# Fitting a minibinder to the strands and loops of UreE

On the urease accessory protein UreE from a Candidatus Rokubacteria bacterium, a few beta strands and their neighboring loops form a patch that mixes hydrophobic, polar and positively charged side chains. A 69-residue minibinder covers this patch with two helices and the loop between them. All the structures and binding outcomes here are computed predictions, and none is a measurement.

The target: MIIVTAIAGRLERHALGGRRLESVELPFDAMAKGHQRVKTDAGTEVGISLARGERLADGDVLYADAERVIAVKAADDDALVITPAEPMQWGLVGFHLGNRHCVSFFQPGSILVPYDHTLEELLRELGVPFRRDSRPLVGIRASAHAH

The starting binder: MTLEEAKASAQRSLKGIRDAVERGEPEKALREGFTLLTALLSNPDIDAFEEAFDELEDLVKEAIRRLNQ

Computed backbone of the complex, before any changes:
């Protein structure tokens, strides 16, 4: 079992240099788990033990040696894909997501959040366009005040 | 091993690590700390050991501080 106690870097900044890329595919709720045992797509066991308050993200490098790089890959999750139709709706959604302390992921033209039936109801009440979709929760993370 | 037995074993290991730090034996504390960490991560009920992981983090940080100064 490979023991990982710190994030080693970002995959987009890591030169593979002919090494294999192994992925630990994690759902959104596992990204905040500081202590977990997981397997890569190659069957390698990895024990993750991060410091309090650390959170994993898609593209985090967990481990690298001469033969391979192990990185986090976001799994498909049950998501709300919010597509505000005009600037007022962007403001309304941003306000309500901030009040709920929702972890949100910004993409061009959309906001992705974990599915929540009460948030779905709110979006219907506000008349904000959205869809429910199975997809990775990735993008620019909204955490201006939280961290 | 039952969850209760595993928790008791973890607490005995934490006590040993804590004593090593207090006696000025930070290298021993780090070796025992890594052994405990591996055991906790190998347990099927990892989430049951949150307090043990928290104390282990604090003890390891203290041992590292003593090794550096």
């Amino acid at each position: 079992m490979i023991i990982v106690t710190a994030i080693a870097g970002r995959l987009e900044r890591h030169a593979l240099g002919g090494r294999r890329l192994e992925s630990v595919e994690l759902p959104f709720d596992a990204m905040a788990k500081g202590h977990q045992r997981v397997k890569t797509d190659a069957g390698t066991e990895v024990g993750i033990s991060l410091a309090r308050g650390e959170r994993l993200a898609d593209g985090d490098v967990l481990y690298a040696d001469a033969e391979r790089v192990i990185a986090v890959k976001a799994a498909d999750d049950d998501a709300l894909v919010i597509t505000p139709a005009e600037p007022m709706q962007w403001g309304l959604v941003g306000f309500h997501l901030g009040n709920r302390h929702c972890v949100s992921f910004f993409q061009p033209g959309s906001i992705l959040v974990p599915y929540d039936h009460t948030l779905e109801e709110l979006l219907r009440e506000l008349g904000v366009p959205f869809r429910r979709d199975s997809r990775p929760l990735v993008g620019i993370r909204a955490s201006a005040h939280a961290h | 091993m039952t969850l209760e037995e595993a928790k008791a074993s973890a607490q005995r290991s934490l006590k040993g690590i804590r004593d090593a730090v207090e006696r000025g034996e930070p290298e021993k504390a780090l070796r025992e700390g890594f052994t405990l960490l591996t055991a906790l991560l190998s347990n099927p009920d990892i989430d049951a050991f949150e307090e043990a992981f928290d104390e282990l983090e604090d003890l390891v940080k203290e041992a590292i501080r003593r090794l550096n100064q």

The binder's second helix lies across the target's Ile3, Gly47 and Ser49, and its backbone hydrogen-bonds to the target's Arg37 where the helix runs into the loop. The third helix stretches from the target's His35 to its Arg52. Each step makes a swap or two in the best design so far and is judged against that design.

## The third helix and its neighbors

The first step swaps the binder's phenylalanine 53 to leucine, replacing a ring that rests against the target's His35. With this swap, the target is predicted to find the binder a far looser partner. The model cannot place the variant with confidence, and Phe53 stays. Leucine is hydrophobic too, but it probably lacks the broad, flat face that suits a histidine ring.

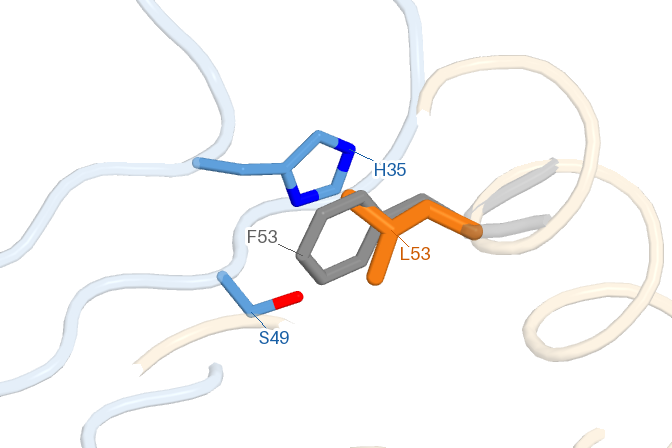
Phenylalanine 53 (gray) to leucine (orange), overlaid on the earlier pose beside the target's His35 and Ser49 (blue). In every panel, a dashed line is a polar contact in that particular model; only those that persist from model to model count as bonds in the text.

The next step pairs isoleucine 46 to glutamate with phenylalanine 53 to leucine. Both original residues touch the target's His35, and Ile46 also meets its Gln36 and Arg37. Against the best design so far, the pair is predicted to make a much poorer binder. No reliable pose emerges, and both swaps are dropped. Burying a charge may be costly, but the leucine already does heavy damage alone, so the glutamate's share is unknown.

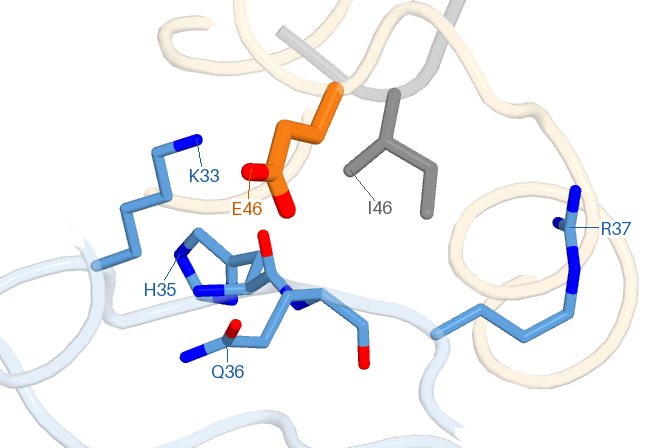
Isoleucine 46 to glutamate, overlaid on the earlier pose near the target's His35, Gln36 and Arg37.

Now phenylalanine 34 to leucine comes with glutamate 57 to isoleucine. The binder's Phe34, on the second helix, leans on the target's Ile3. Its Glu57 lies against the target's Ala51 and Arg52, forming a salt bridge with that arginine and a hydrogen bond to its backbone. The computed verdict is a severely impaired binder, with no dependable placement, so neither swap is kept. Isoleucine cannot make glutamate's polar bonds, a plausible cause, though either swap could contribute.

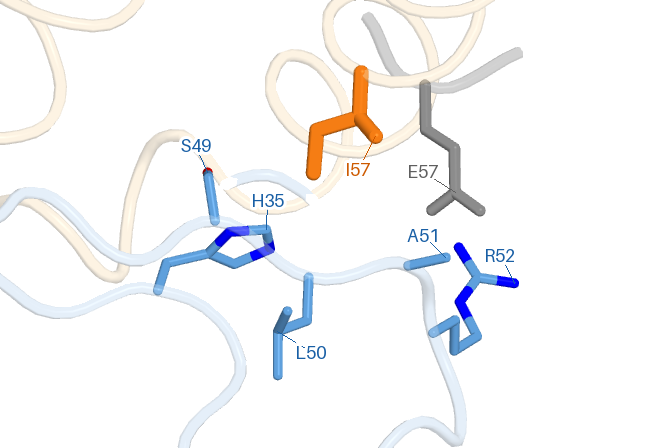
Glutamate 57 to isoleucine, with the target's Ala51 and Arg52.

Isoleucine 46 to tyrosine and phenylalanine 53 to serine together change the two binder side chains that meet the target's His35. The target is expected to hold this variant far more loosely. Its position is uncertain, and it is set aside. Tyrosine may crowd one spot while serine leaves a gap at the other, but their effects cannot be separated.

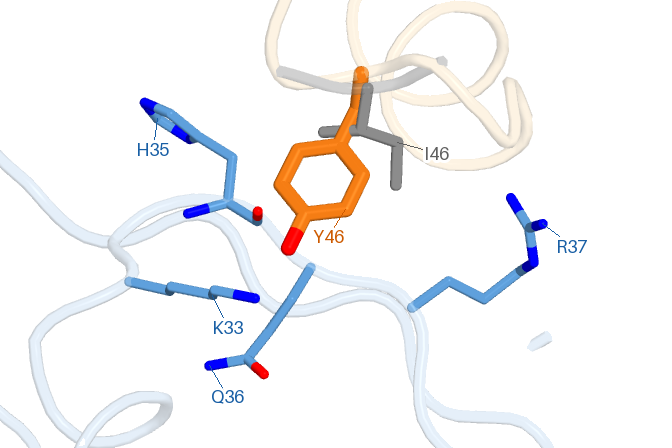
Isoleucine 46 to tyrosine, superimposed on the earlier pose by the target's His35, Gln36 and Arg37.

Phenylalanine 53 to tyrosine adds just a hydroxyl to the ring facing the target's His35. This is predicted to leave a poorer binder, though the loss is smaller than with leucine. The pose is again unresolved, and Phe53 remains. Keeping the ring seems to soften the blow, while the hydroxyl may lack room or a bonding partner.

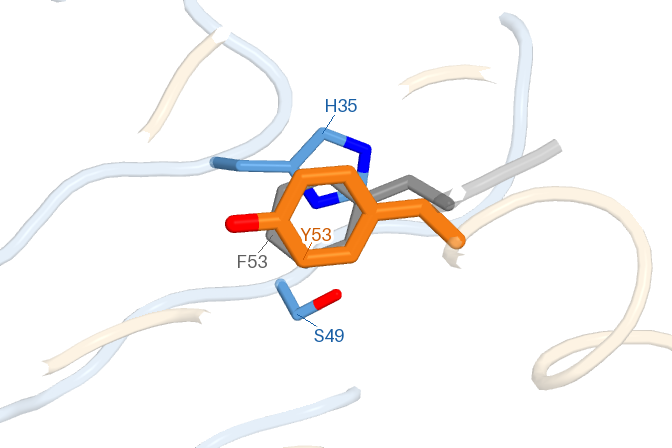
Phenylalanine 53 to tyrosine, beside the target's His35 and Ser49.

Glutamate 57 to phenylalanine puts a neutral ring in place of the acid paired with the target's Arg52. The modelled verdict is a badly impaired binder with no convincing pose, so Glu57 stays. The likely reason is that hydrophobic bulk cannot replace a salt bridge and a hydrogen bond, which also fits the isoleucine variant.

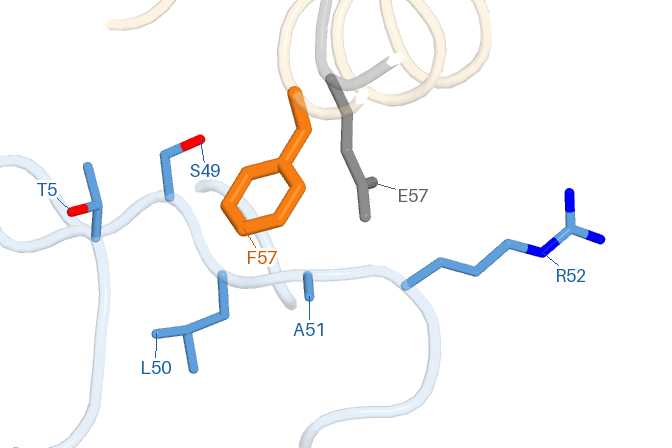
Glutamate 57 to phenylalanine, near the target's Ala51 and Arg52.

## The second helix and the loop

Phenylalanine 34 to tryptophan enlarges the binder's ring over the target's Ile3. With this swap built in, the target is predicted to find a tighter partner, and Trp34 is carried forward. It still rests on Ile3, while the binder's Asp54 loses its salt bridge and backbone hydrogen bond with the target's Arg52. The larger ring may cover Ile3 better, but the contacts do not clearly explain the gain.

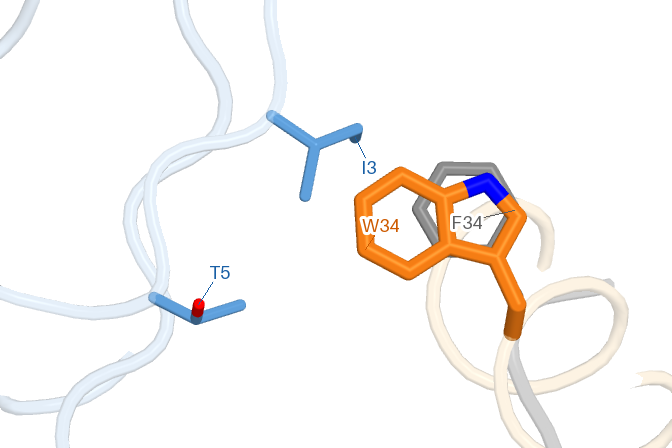
Phenylalanine 34 to tryptophan, with the target's Ile3 and Thr5.

Leucine 41 to phenylalanine enlarges another binder side chain. Leu41 nestles among the target's Ile3, Gly47 and Ser49, and its backbone hydrogen-bonds to the target's Arg37. Against the best design so far, the prediction is a far poorer binder. The model finds no trustworthy arrangement, and Leu41 stays. Because glycine has no side chain, Gly47 probably leaves a shallow hollow that fits leucine better than a rigid ring.

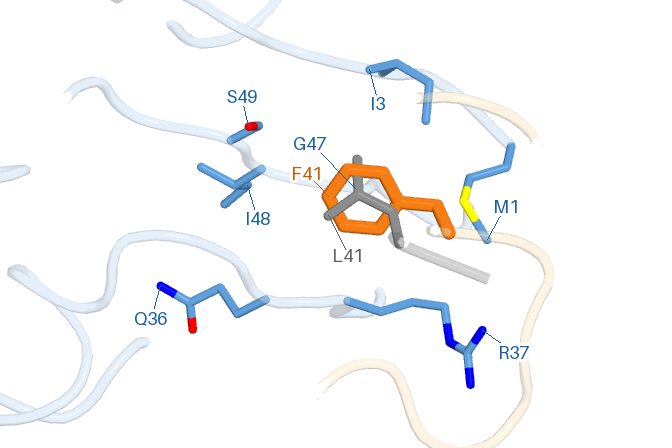
Leucine 41 to phenylalanine, among the target's Ile3, Arg37, Gly47 and Ser49.

In the binder's loop, asparagine 43 to serine shortens a residue whose backbone bonds to the target's Arg37. The predicted verdict is an improved binder, so Ser43 joins Trp34. The same hydrogen bond persists, and the contacts offer no explanation. Perhaps the smaller side chain suits the turn.

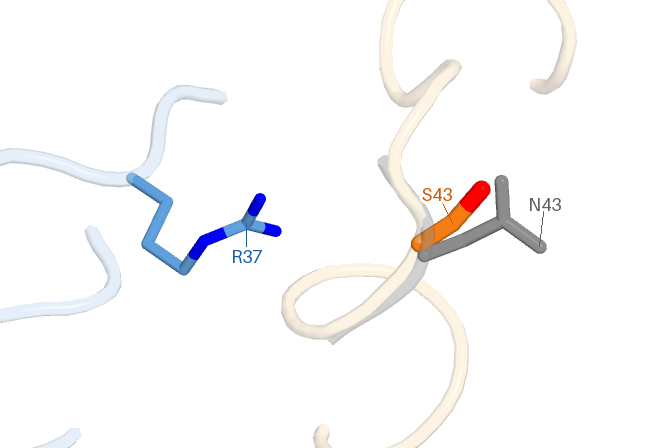
Asparagine 43 to serine, next to the target's Arg37.

The following step combines glutamate 27 to arginine with tryptophan 34 to arginine. The binder's Glu27 has no lasting contact with the target, while Trp34 sits on the target's Ile3. The target is expected to find this version a tighter partner, and both swaps are kept. Neither arginine touches the target consistently, and the binder's Thr38 also loses its contact with Ile3. Longer-range electrostatics might help, but the contacts leave the gain unexplained, and neither swap can take the credit alone.

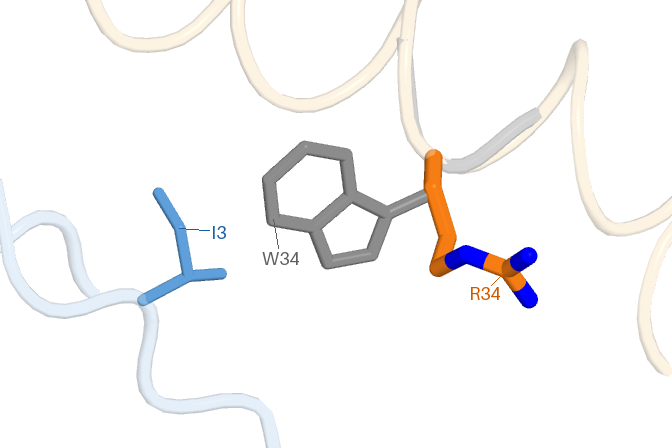
Tryptophan 34 to arginine, shown with the target's Ile3.

Leucine 37 to arginine comes next, together with leucine 41 to glycine. At this stage the binder's Leu37 only grazes the target's Ile3, Thr5 and Ser49, while Leu41 keeps its seat on Ile3, Gly47 and Ser49. The pair is predicted to leave a much poorer binder, which has no clear pose and is discarded. Glycine probably empties that seat and loosens the helix, though the arginine may also do harm.

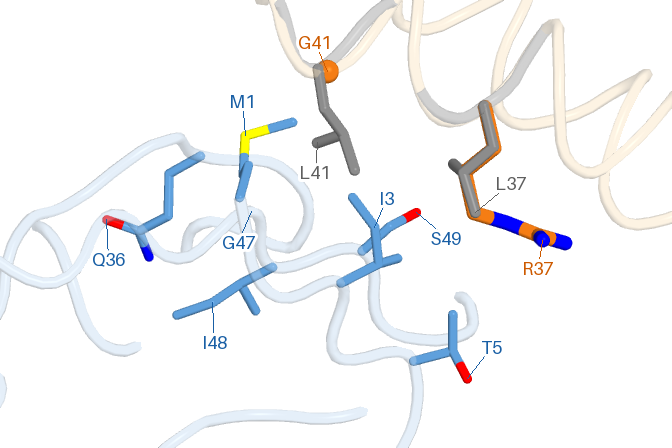
Leucine 41 to glycine and leucine 37 to arginine, overlaid on the earlier pose with the target's Ile3, Thr5, Gly47 and Ser49.

Leucine 37 to valine trims the side chain that skims the target's Ile3, Thr5 and Ser49. The computed verdict is a roughly equivalent binder, so Leu37 stays. Valine brushes the same residues. Elsewhere, the binder's Thr38 and Leu41 gain contacts with the target's Ile3 and Ile48 respectively, while its Ser42 loses a backbone hydrogen bond to the target's Arg37. These changes may cancel out.

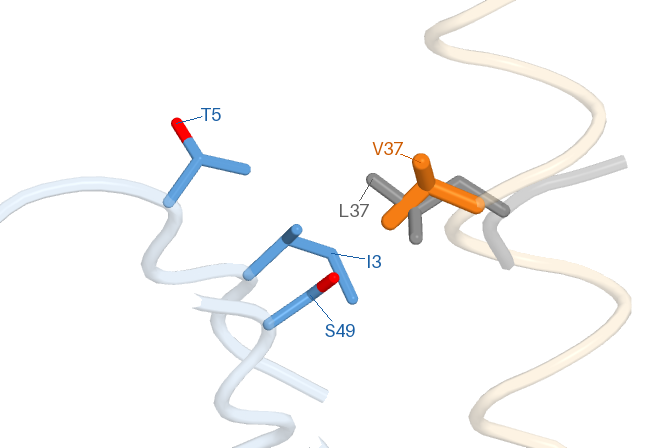
Leucine 37 to valine, near the target's Ile3, Thr5 and Ser49.

Leucine 37 to isoleucine moves the branch in that same lightly engaged side chain. The target is predicted to find an essentially unchanged partner, and the swap is not kept. Isoleucine settles against the target's Ser49, and the binder's Leu41 again reaches the target's Ile48. Position 37 seems to lie on the rim, where several aliphatic shapes serve equally well.

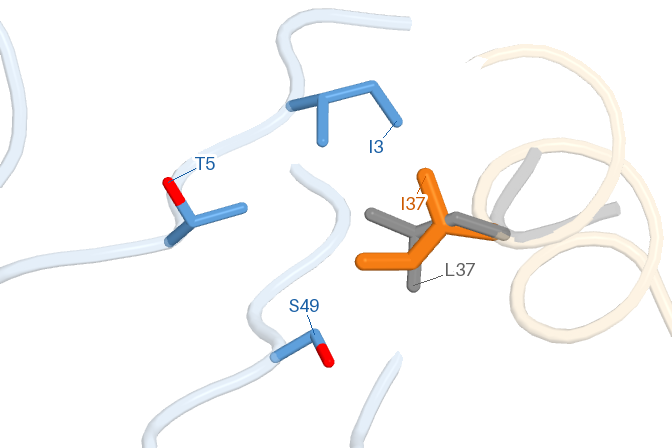
Leucine 37 to isoleucine, beside the target's Ile3, Thr5 and Ser49.

## Around the target's His35 and Arg37

Phenylalanine 53 to histidine arrives with aspartate 54 to tyrosine. The binder's Phe53 rests on the target's His35, while Asp54 now hardly reaches the target's Arg52. Against the best design so far, the pair is predicted to make a far poorer binder, and it is dropped.

Both new rings touch His35, and Tyr54 also meets Arg52. The binder's Thr38 and Leu41 gain contacts with the target's Ile3 and Met1 respectively. However, its Ile46 comes off the target's His35 and Arg37, and its Glu57 loses the hydrogen bond to the Arg52 backbone. One or both swaps may shift the helix, trading valuable contacts for lesser ones.

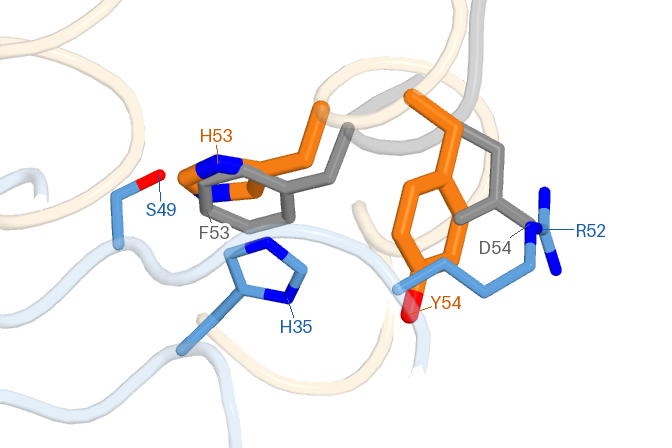
Phenylalanine 53 to histidine and aspartate 54 to tyrosine, with the target's His35, Ser49 and Arg52.

Proline 44 to aspartate places an acid in the binder's loop, where proline just brushes the target's Arg37. The modelled verdict is a comparable binder, and Pro44 stays. Aspartate makes no persistent contact with the target, suggesting that a nearby opposite charge adds little unless it is positioned to pair.

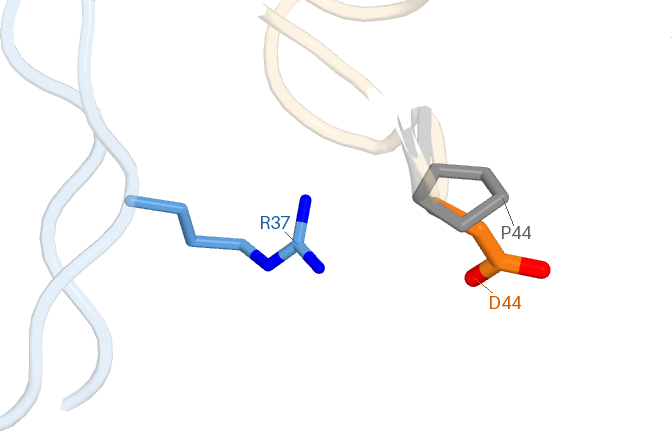
Proline 44 to aspartate, shown with the target's Arg37.

Leucine 41 to asparagine puts a polar side chain of similar size where the binder meets the target's Ile3, Gly47 and Ser49. The target is predicted to find this a far looser partner. No reliable pose appears, and Leu41 is retained. Burying an amide probably costs hydrogen bonds to water that this spot cannot repay. Together with the phenylalanine and glycine variants, this suggests that both shape and hydrophobicity matter here.

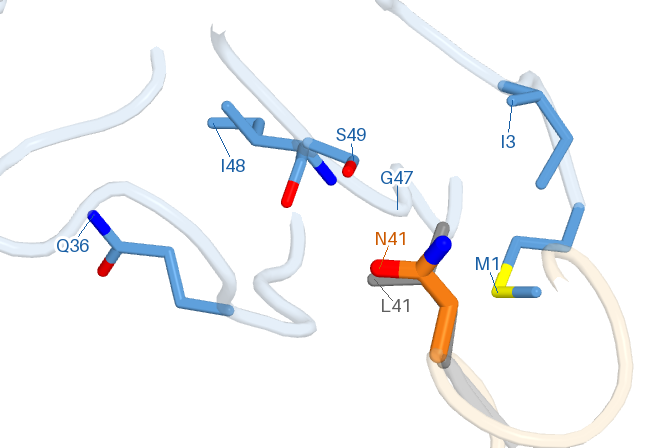
Leucine 41 to asparagine, superimposed on the earlier pose among the target's Ile3, Gly47 and Ser49.

## The whole interface

The best design overall: MTLEEAKASAQRSLKGIRDAVERGEPRKALREGRTLLTALLSSPDIDAFEEAFDELEDLVKEAIRRLNQ

It carries glutamate 27 to arginine, phenylalanine 34 to arginine (by way of tryptophan) and asparagine 43 to serine. It is predicted to bind far better than the starting design, and its interface is modelled with confidence.

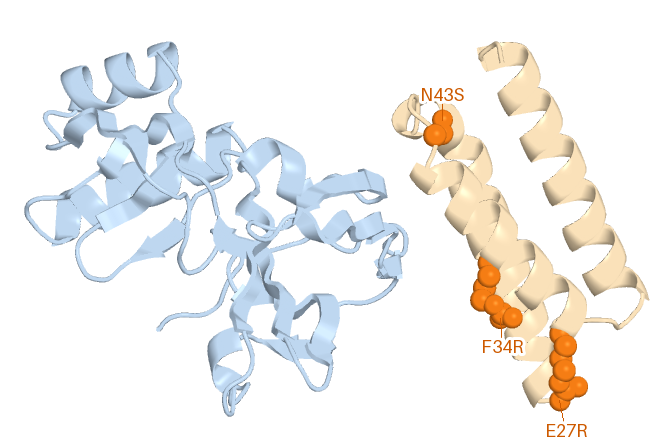
The final complex, with the target in pale blue, the binder in pale orange and the side chains that differ from the start as orange spheres.

The predictions favor a binder with leucine at 41 over the target's Ile3, Gly47 and Ser49, phenylalanine at 53 against its His35, and glutamate at 57 paired with its Arg52. The binder's Ile46 adds packing along the target's His35 to Arg37, though it is never swapped alone, and the backbone of binder residues 41 to 43 holds Arg37. The binder's Asp58 also forms a salt bridge with Arg52, while its Lys61 brings a like charge close to that arginine; neither position is tested.

The room for change lies around this core. The predictions favor serine at binder position 43 and arginines at 27 and 34 as a pair, and they tolerate valine or isoleucine at 37 and aspartate at 44. They argue against making position 41 bulky or polar, removing the ring at 53 or making it more polar, and trading the acid at 57 for a hydrophobic side chain.